This page covers the design of a nanobody against a bacterial protein that contains a DUF72 domain. The sequence used may be only one domain of the full protein.

Target sequence: MIHVGTSGYNYPEWKGRFYPEKIAAKAMLPYYAGVFDTVEINYTFYRMPTPALVEGWAGQVPEGFTFTLKAPKRITHDRRLQDVSDPLRAFCAAGATLGNRLGCVLVQLNPNFKCDAPRLQAFIDELPPALRVAFEFRHPSWWTDEIYTMLQARNLALCLADSPERHTPLVRTADYGYLRLRDEGYTEDDIAKWASYVTDRQGAWRDTFVYFKHEDEGKGPEFASLFKARLGQPTPNAER

The site combined helix and loop. Ala27, Pro30, Tyr31, Ala33, Gly34, Val35, Gln60 and Lys228 of the target lay in helices, while Pro20, Glu21, Lys22, Ile23, Phe36, Asp37 and Pro62 lay in loops. Much of this surface was nonpolar, with a few charged residues around it.

All structures and outcomes described here came from a structure prediction model; no assay measured binding.

Starting nanobody: EVQLVESGGGLVQAGGSLRLSCVASGIILRNHVIAWYRQPPGNERDWVATIVMDIEIYADSVKGRFTVSRDNAKNTLYLQMNSLEPEDTATYYCWDKRNGIWGQGTLVTVSS

Computed backbone of the complex, before any changes:
């Protein structure tokens, strides 16, 4: 299954573009879930979610909609994965109230956080065994065979991030894929190439999560819609 | 195959009422953002109303006069239009935002 959506949804800048001009903020999630089947929630980076809040999100979306939750800043940036057992447990407990609506967890590391394999292993050992987690490394020192092997051993995804400044190596580490597509200059041809890339890996990736980053003028939803439309089409030259 | 078919348009006197229908096939309407738009003669399509889950959103020009509703068993969207004005004259379309699919439209003419 290929799950396509955006990073975040509740942007006032999307009024008159993606949302009707007169949309109330409280209607944005139900509206969004009427167009896309998944969202990467950014709120959880800034605020630890409660079970009540997460259950409230679940009540606003159709059956089959999935949430990705971004791990809290305290875990990934402030503590850099060390001494995080209590906040990790609270975060995972809140996420568990989603049941089958929880798609994945994004663990995005600070750009200045250099590779520390023993620390990553200790963090991985604290994760619930069945939890799907994608790691976004933003320092190149993490992109090594040792780290890839560590992720593979636990069926954890390398988040494939694409931006003007940074391109994660296209390495598969799990039976699911996770992409963050963040370039504002994507052409329709660029979107088609990414759609081809993901489609060609459906044999290895049982589920794939594709998120377009928040952009001015509602480009995130626009790119996500183009990607979805392209999934139903043959790929003319993607593999040649 | 996703299809949307509007009906119920016609000629009505100012102050009158009409109910438009949009029958959907190939989708489950309650899971989609479905909207009514209208295109006045010689003008662009204007948003009228949206329904998503249990939420209804209206353009200011129709608020209090038009009601959008959905019958899940019939997979049908309705637009109840009351207190019609000549400015409401337009071709009315339903739209599935998820798939980018429009109906063929139904013409409403409001005479003075």
């Amino acid at each position: 299954m290929i799950h396509v959506g955006t990073s975040g949804y509740n942007y006032p800048e999307w009024k008159g573009r993606f949302y009707p001009e007169k949309i109330a903020a409280k209607a944005m999630l139900p509206y969004y879930a009427g167009v896309f089947d998944t969202v990467e929630i950014n709120y959880t980076f800034y605020r630890m979610p409660t079970p009540a809040l997460v259950e409230g999100w679940a009540g606003q979306v159709p059956e089959g909609f999935t949430f990705t939750l971004k791990a809290p800043k305290r875990i990934t940036h402030d503590r850099r994965l060390q001494d995080v057992s209590d906040p990790l447990r609270a975060f995972c407990a809140a996420g568990a109230t989603l049941g089958n609506r929880l798609g994945c967890v994004l663990v995005q590391l600070n750009p200045n956080f250099k590779c520390d394999a023993p620390r990553l292993q200790a963090f991985i050992d604290e994760l619930p065994p069945a939890l799907r987690v994608a790691f976004e490394f933003r320092h190149p020192s993490w992109w090594t065979d040792e780290i890839y092997t560590m992720l593979q051993a636990r069926n954890l995804a390398l988040c494939l991030a694409d931006s003007p400044e940074r391109h994660t190596p296209l390495v598969r580490t799990a039976d699911y894929g996770y992409l963050r597509l963040r370039d504002e200059g994507y052409t329709e041809d660029d979107i088609a190439k990414w759609a081809s890339y993901v489609t060609d890996r459906q044999g290895a990736w049982r589920d794939t999560f594709v998120y377009f980053k928040h952009e001015d003028e509602g480009k995130g939803p626009e790119f996500a819609s183009l990607f979805k439309a392209r999934l139903g089409q043959p790929t003319p030259n993607a593999e040649r | 195959e996703v299809q949307l078919v509007e009906s119920g348009g016609g000629l009505v006197q100012a102050g009158g009422s009409l109910r438009l229908s949009c029958v959907a096939s190939g989708i489950i309407l309650r899971n989609h953002v479905i909207a009514w738009y209208r295109q006045p003669p010689g003008n662009e399509r204007d948003w009228v109303a949206t329904i998503v889950m249990d939420i209804e959103i209206y353009a200011d020009s129709v608020k209090g006069r038009f009601t959008v509703s959905r019958d899940n068993a019939k997979n049908t969207l309705y637009l109840q239009m009351n207190s019609l004005e000549p400015e409401d004259t337009a071709t009315y379309y339903c739209w599935d935002k998820r798939n980018g699919i429009w109906g063929q439209g139904t013409l409403v003419t409001v005479s003075s």

Residues were numbered sequentially along each chain. In the starting model, the binder's CDR1 placed Asn31 against the target's Pro62 and Val33 against Tyr31, Gly34 and Val35. The backbones of Val33 and the target's Gly34 also shared a hydrogen bond. In CDR2, Thr50, Val52, Ile55 and Ile57 covered a strip of the target running from Tyr31 and Pro30 through Ala27 to Ile23 and Lys22. The binder's framework added Trp47 on Pro20 and a salt bridge from Asp60 to Lys22. In CDR3, Lys97 and Arg98 used their side chains to hydrogen-bond to target backbone, Lys97 at Phe18 and Arg98 at Ala33 and Gly34. Each swap was tested on the best design so far, called the parent sequence.

The first candidate carried I57W, in CDR2. Its predicted effect was negative, and the parent sequence stayed as it was. Ile57 had sat on the target's Lys22 and Ile23. Trp57 kept Ile23, left Lys22, and reached Pro20 and Tyr31. Elsewhere in the binder, Trp47 lost its contact with Pro20 and Lys97 lost its hydrogen bond to Phe18. The large aromatic ring may simply have been too big for a place that Ile filled.

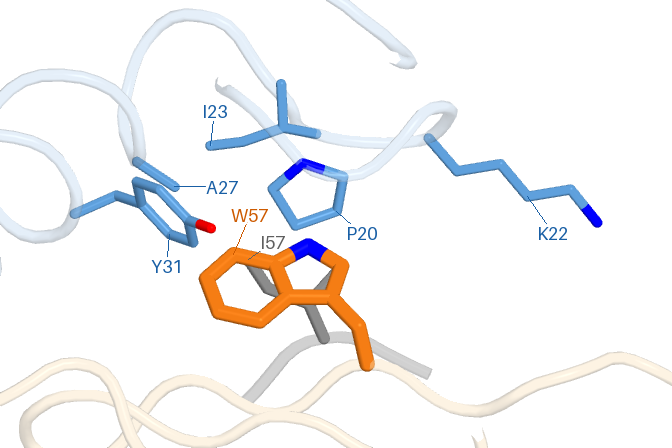
Close-up of I57W, with the old side chain in gray, the new one in orange and the target's Pro20, Lys22, Ile23, Ala27 and Tyr31 in blue. These views use one predicted model apiece and draw its polar contacts as dashes; the discussion ignores those that don't recur across predictions.

The next candidate joined V33Y in CDR1 to I55K in CDR2. It was predicted to bind far worse than the parent sequence, which was kept. Val33 had rested on the target's Tyr31, Gly34 and Val35, and Ile55 on Ala27 and Pro30. The model found no reliable placement for the variant, so its contacts could not be read. A bulky ring at 33 and a charge on the nonpolar patch at 55 were both plausible causes, but the pair did not separate them.

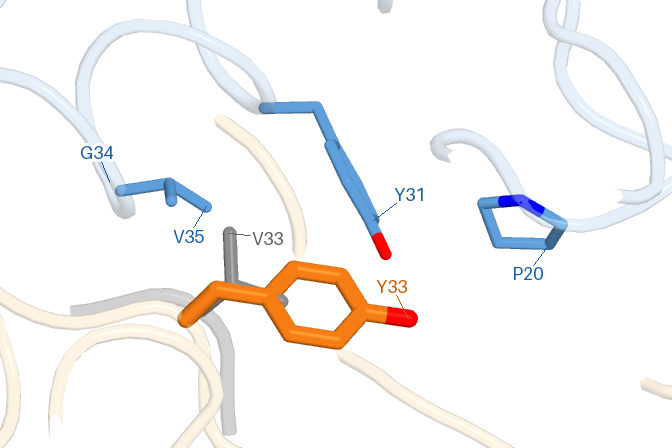
Close-up of V33Y laid onto the earlier design's pose, with the target's Pro20, Tyr31, Gly34 and Val35.

A candidate with V33A in CDR1 followed. Predicted affinity was higher, and Ala33 entered the parent sequence. The smaller side chain still touched the target's Tyr31 and Gly34 and gave up Val35, while the backbone hydrogen bond to Gly34 remained. Since a contact was lost, the gain may have come from easing a tight fit.

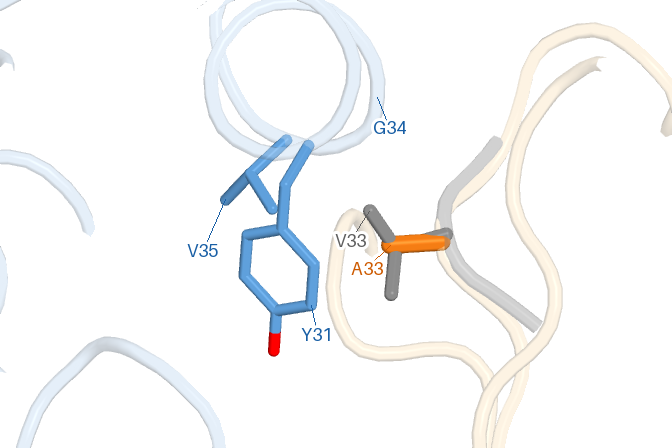
Close-up of V33A, with the target's Tyr31, Gly34 and Val35.

I55D, in CDR2, was tried next. This candidate was inferior by the score, and the parent sequence did not change. Ile55 had covered the target's Ala27 and Pro30; Asp55 kept only Ala27. The binder's Met53 moved onto Pro30 and Gln60, and Arg98 gained a backbone hydrogen bond to the target's Thr235, but Ile57 lost Pro20. A likely reason was that a charged side chain suited this nonpolar patch poorly.

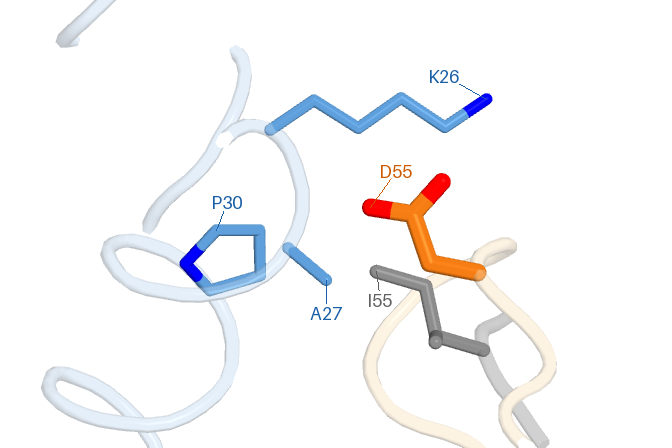
Close-up of I55D, with the target's Lys26, Ala27 and Pro30.

Another candidate paired I28S in CDR1 with K97P in CDR3. Together they were predicted to bind better, and both entered the parent sequence. Residue 28 had no steady contact with the target before or after. Lys97 had hydrogen-bonded to the backbone of the target's Phe18 and touched Phe18, Tyr31 and Val35, whereas Pro97 touched only Val35. Nearby, Thr50 gained Pro20 and Arg98 lost its packing against Gly34. These contacts did not explain the improvement, and neither swap could be credited alone.

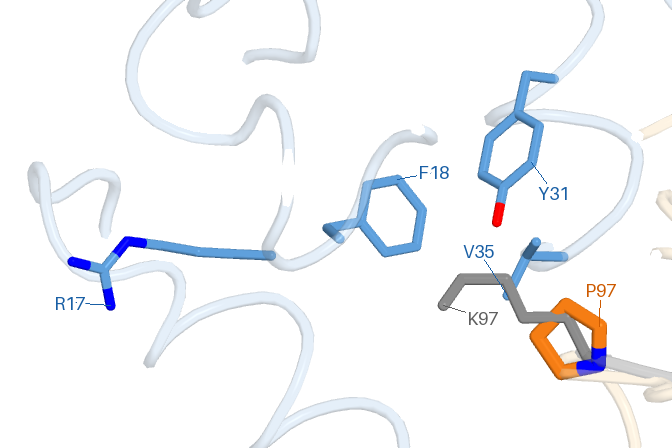
Close-up of K97P, with the target's Arg17, Phe18, Tyr31 and Val35.

R98K, also in CDR3, came next. The predicted effect was negative, so Arg98 was retained. In the parent sequence, the Arg98 side chain hydrogen-bonded to the backbone of the target's Ala33 and Gly34, lay against Val35 and formed a salt bridge with Asp37, with the like charge of Lys228 close by. Lys98 kept Val35 and the salt bridge, and its backbone gained a hydrogen bond to Lys228, but the side chain's hydrogen bonds to Ala33 and Gly34 were gone. Lys has fewer hydrogen-bonding groups than Arg, which could account for the loss.

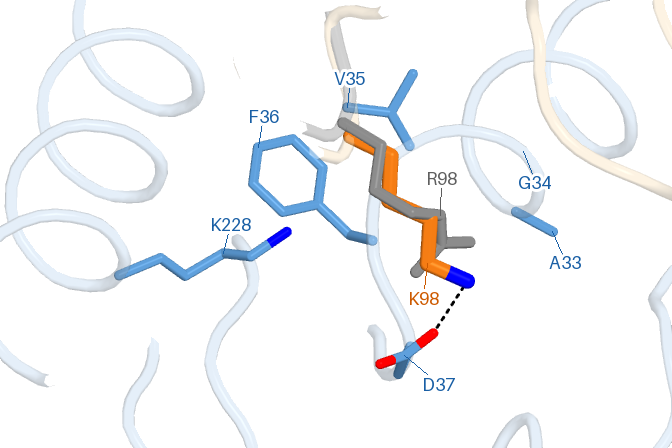
Close-up of R98K, with the target's Ala33, Gly34, Val35, Phe36, Asp37 and Lys228.

The following candidate combined I55V with R98I. Predicted affinity was much lower, and the parent sequence stood. Ile55 had been on the target's Ala27 and Pro30, and Arg98 had held the contacts just described. No trustworthy pose emerged for the variant. Ile98 had no charge to offer Asp37, which may have mattered, though the trial could not rule out a contribution from the smaller Val55.

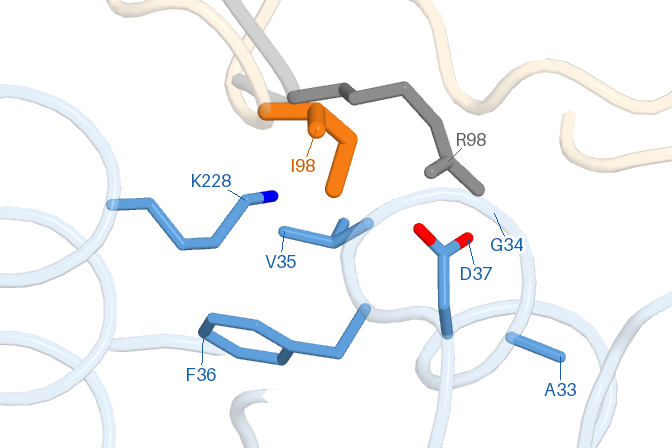
Close-up of R98I laid onto the earlier design's pose, with the target's Ala33, Gly34, Val35, Phe36, Asp37 and Lys228.

I34L, in CDR1, was then tested alone. This candidate was superior by the score, and Leu34 joined the parent sequence. Neither Ile34 nor Leu34 made a steady contact with the target, so the contacts did not explain the predicted gain. Any effect was presumably indirect, through packing inside the nanobody.

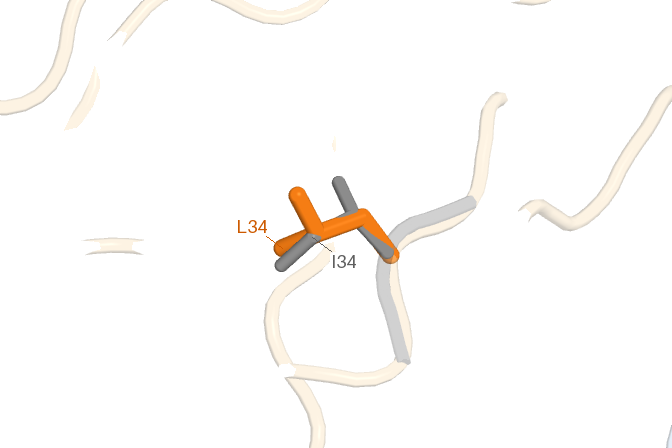
Close-up of I34L, where no target residue was close enough to be drawn.

Next, M53V and I57W were made together in CDR2. The pair was predicted to bind much worse, and the parent sequence was kept. Met53 had made only marginal contact with the target's Pro30 and Gln60, while Ile57 sat on Lys22 and Ile23. The variant's position on the target could not be modelled with confidence. I57W had already been unfavorable alone, which fitted a size problem at 57, but the share due to M53V remained unknown.

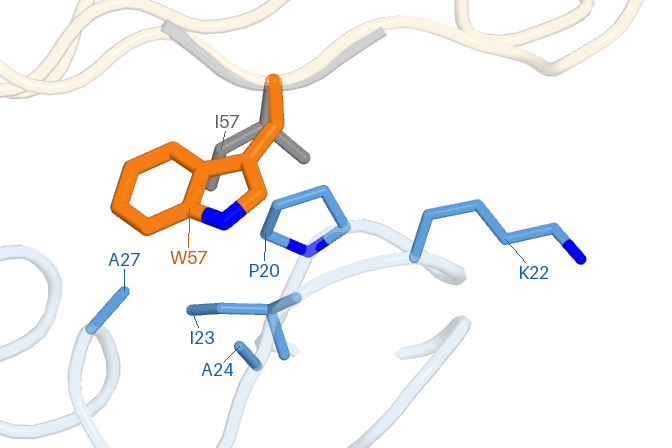
Close-up of I57W laid onto the earlier design's pose, with the target's Pro20, Lys22, Ile23, Ala24 and Ala27.

N31V in CDR1 was then combined with R98I in CDR3. The predicted effect was strongly negative, and neither swap was carried forward. Asn31 had rested on the target's Pro62. Arg98 now bonded through its side chain to the backbone of Ala33, lay on Val35 and used its own backbone to hydrogen-bond to Lys228. The variant had no dependable pose. Removing the charge and polarity of Arg98 was a possible cause, with the part played by Val31 unresolved.

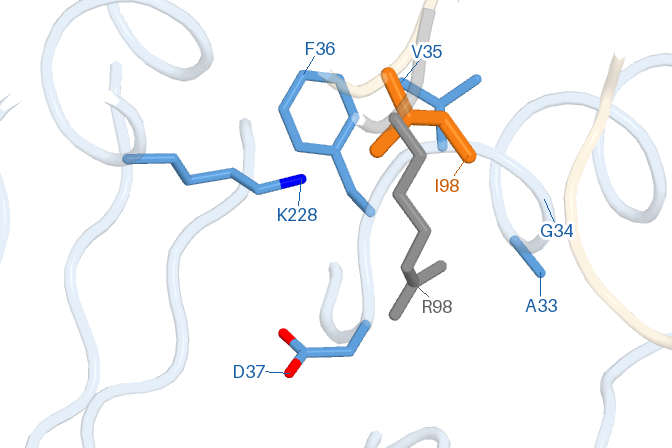
Close-up of R98I laid onto the earlier design's pose, with the target's Ala33, Gly34, Val35, Phe36, Asp37 and Lys228.

A further candidate tested R98Y by itself. It was far inferior by the score, leaving Arg98 in the parent sequence. The residue being replaced had the same links to the target's Ala33, Val35 and Lys228, and the model could not place its successor with confidence. Tyr98 brought an aromatic ring and a hydroxyl but no positive charge, a plausible reason for the drop.

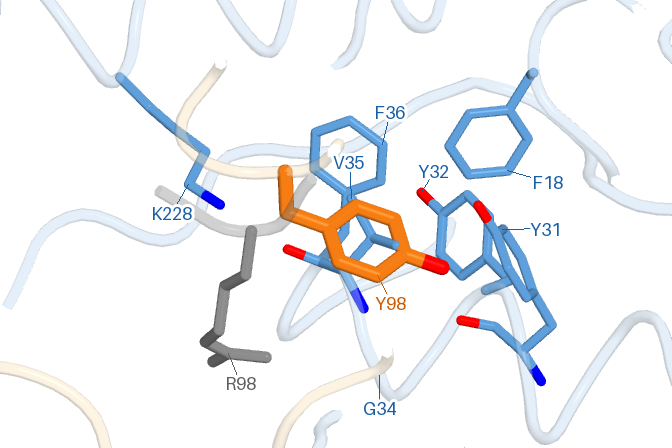
Close-up of R98Y laid onto the earlier design's pose, with the target's Phe18, Tyr31, Tyr32, Gly34, Val35, Phe36 and Lys228.

T50L and I57V were made together in CDR2. Predicted affinity was far lower, and the parent sequence was unchanged. Thr50 had touched the target's Pro20 and Tyr31, and Ile57 had touched Lys22 and Ile23. With no confident placement, the new contacts stayed unknown. Leu50 was larger and less polar than Thr, and Val57 smaller than Ile; either change might have upset the fit.

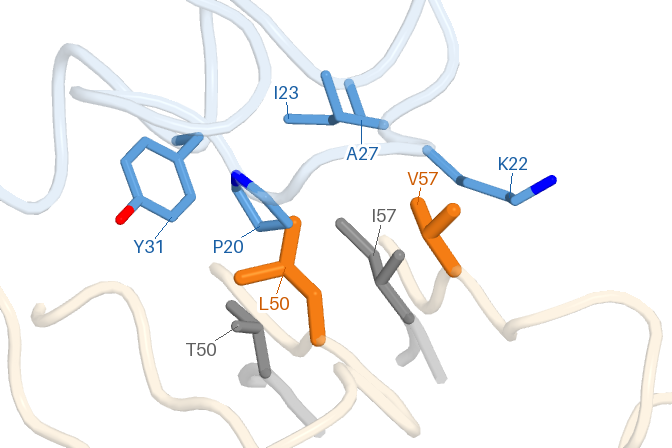
Close-up of T50L + I57V, with the target's Pro20, Lys22, Ile23, Ala27 and Tyr31.

R98Q returned to CDR3 as a single swap. The candidate was predicted to bind far worse, and Arg98 stayed. Gln98 was polar and could in principle still hydrogen-bond, as Arg98 did to the backbone of the target's Ala33, yet the model gave no firm pose. The missing positive charge was the simplest explanation.

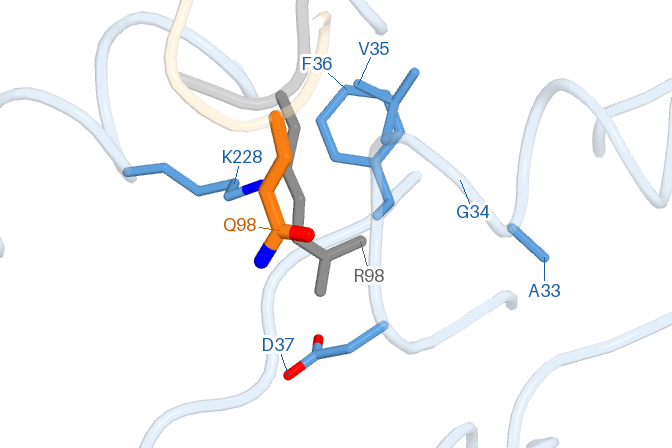
Close-up of R98Q, with the target's Ala33, Gly34, Val35, Phe36, Asp37 and Lys228.

A33S made a small change in CDR1. Its predicted effect was negative and large, so the parent sequence kept Ala33. That residue had touched the target's Tyr31 and Gly34 and shared a backbone hydrogen bond with Gly34. No pose for Ser33 could be trusted. Ser is only slightly larger than Ala, so its added polarity was the likelier problem.

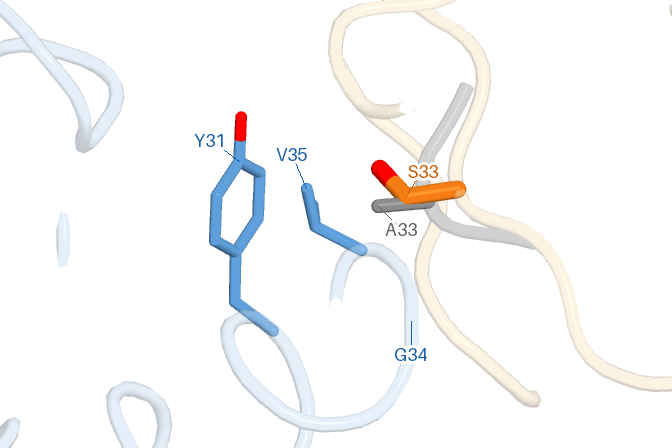
Close-up of A33S laid onto the earlier design's pose, with the target's Tyr31, Gly34 and Val35.

N31P and A33Q were then made together in CDR1. By the score the candidate was far inferior, and neither swap was adopted. Asn31 had packed on the target's Pro62, and Ala33 had held its place by Tyr31 and Gly34. The model did not settle on a credible arrangement. Gln33 was both larger and more polar than Ala, which may have hurt, but Pro31 could have contributed as well.

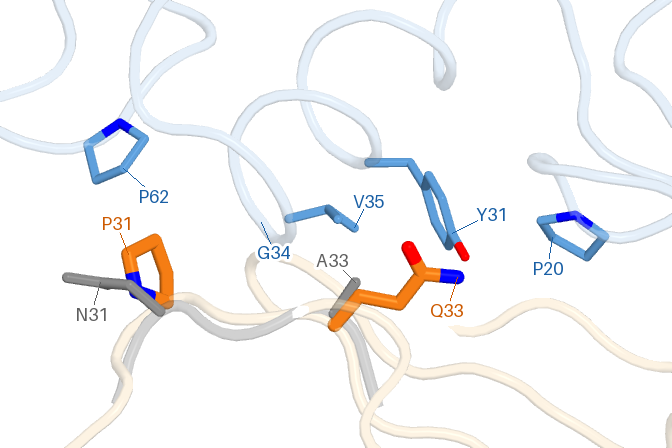
Close-up of N31P + A33Q laid onto the earlier design's pose, with the target's Pro20, Tyr31, Gly34, Val35 and Pro62.

A33V put the starting residue back at position 33. Predicted affinity was far lower, and Ala33 remained in the parent sequence. Val33 kept the contacts with the target's Tyr31 and Gly34, kept the backbone hydrogen bond to Gly34 and regained Val35. The contacts therefore did not explain the drop; the added bulk may have carried a cost they did not show.

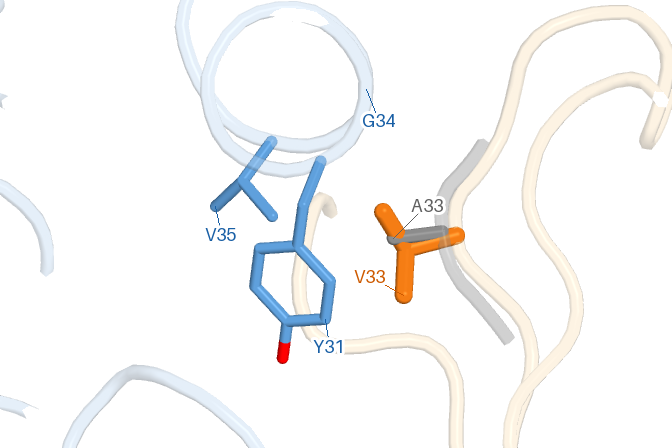
Close-up of A33V, with the target's Tyr31, Gly34 and Val35.

The best design overall was the parent sequence with I28S + V33A + I34L + K97P. It was predicted to bind far better than the starting nanobody, with a confident modelled interface.

Final nanobody: EVQLVESGGGLVQAGGSLRLSCVASGISLRNHALAWYRQPPGNERDWVATIVMDIEIYADSVKGRFTVSRDNAKNTLYLQMNSLEPEDTATYYCWDPRNGIWGQGTLVTVSS

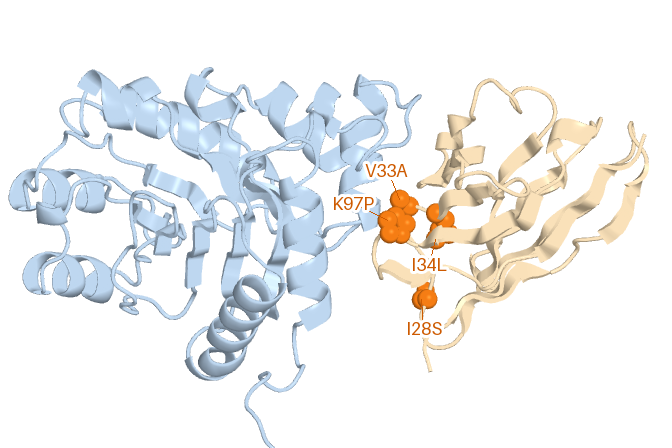
The whole final complex, with the target in pale blue, the binder in pale orange and the side chains that differ from the start as orange spheres.

For this target, the predictions favored a small, nonpolar residue at binder position 33, beside the target's Tyr31 and Gly34. Ala was preferred to the bulkier Val and to the polar Ser; Tyr and Gln also did badly, though each was tested with a second swap.

Position 98 favored Arg. Lys, which kept the charge, was worse, and the uncharged Tyr and Gln were far worse. Ile failed too, but only in pairs. The consistent contacts of Arg98 were with the backbone of the target's Ala33 and the side of Val35.

Along CDR2, Ile suited positions 55 and 57, facing the target's Ala27 and Pro30 and its Lys22 and Ile23. Asp at 55 and Trp at 57 were each unfavorable alone. Lys or Val at 55 and Val at 57 appeared only in losing pairs, so the evidence against them was weaker. The same doubt covered changes to Asn31, Thr50 and Met53.

Pro97 came with Ser28 in a favorable pair, so its own value was unproven, while Leu34 helped without touching the target. Trp47, Val52 and Asp60 were never varied; keeping them, including the salt bridge from Asp60 to the target's Lys22, was the cautious choice. What the predictions advised against was bulk or polarity at 33, loss of the positive charge at 98, and a negative charge at 55.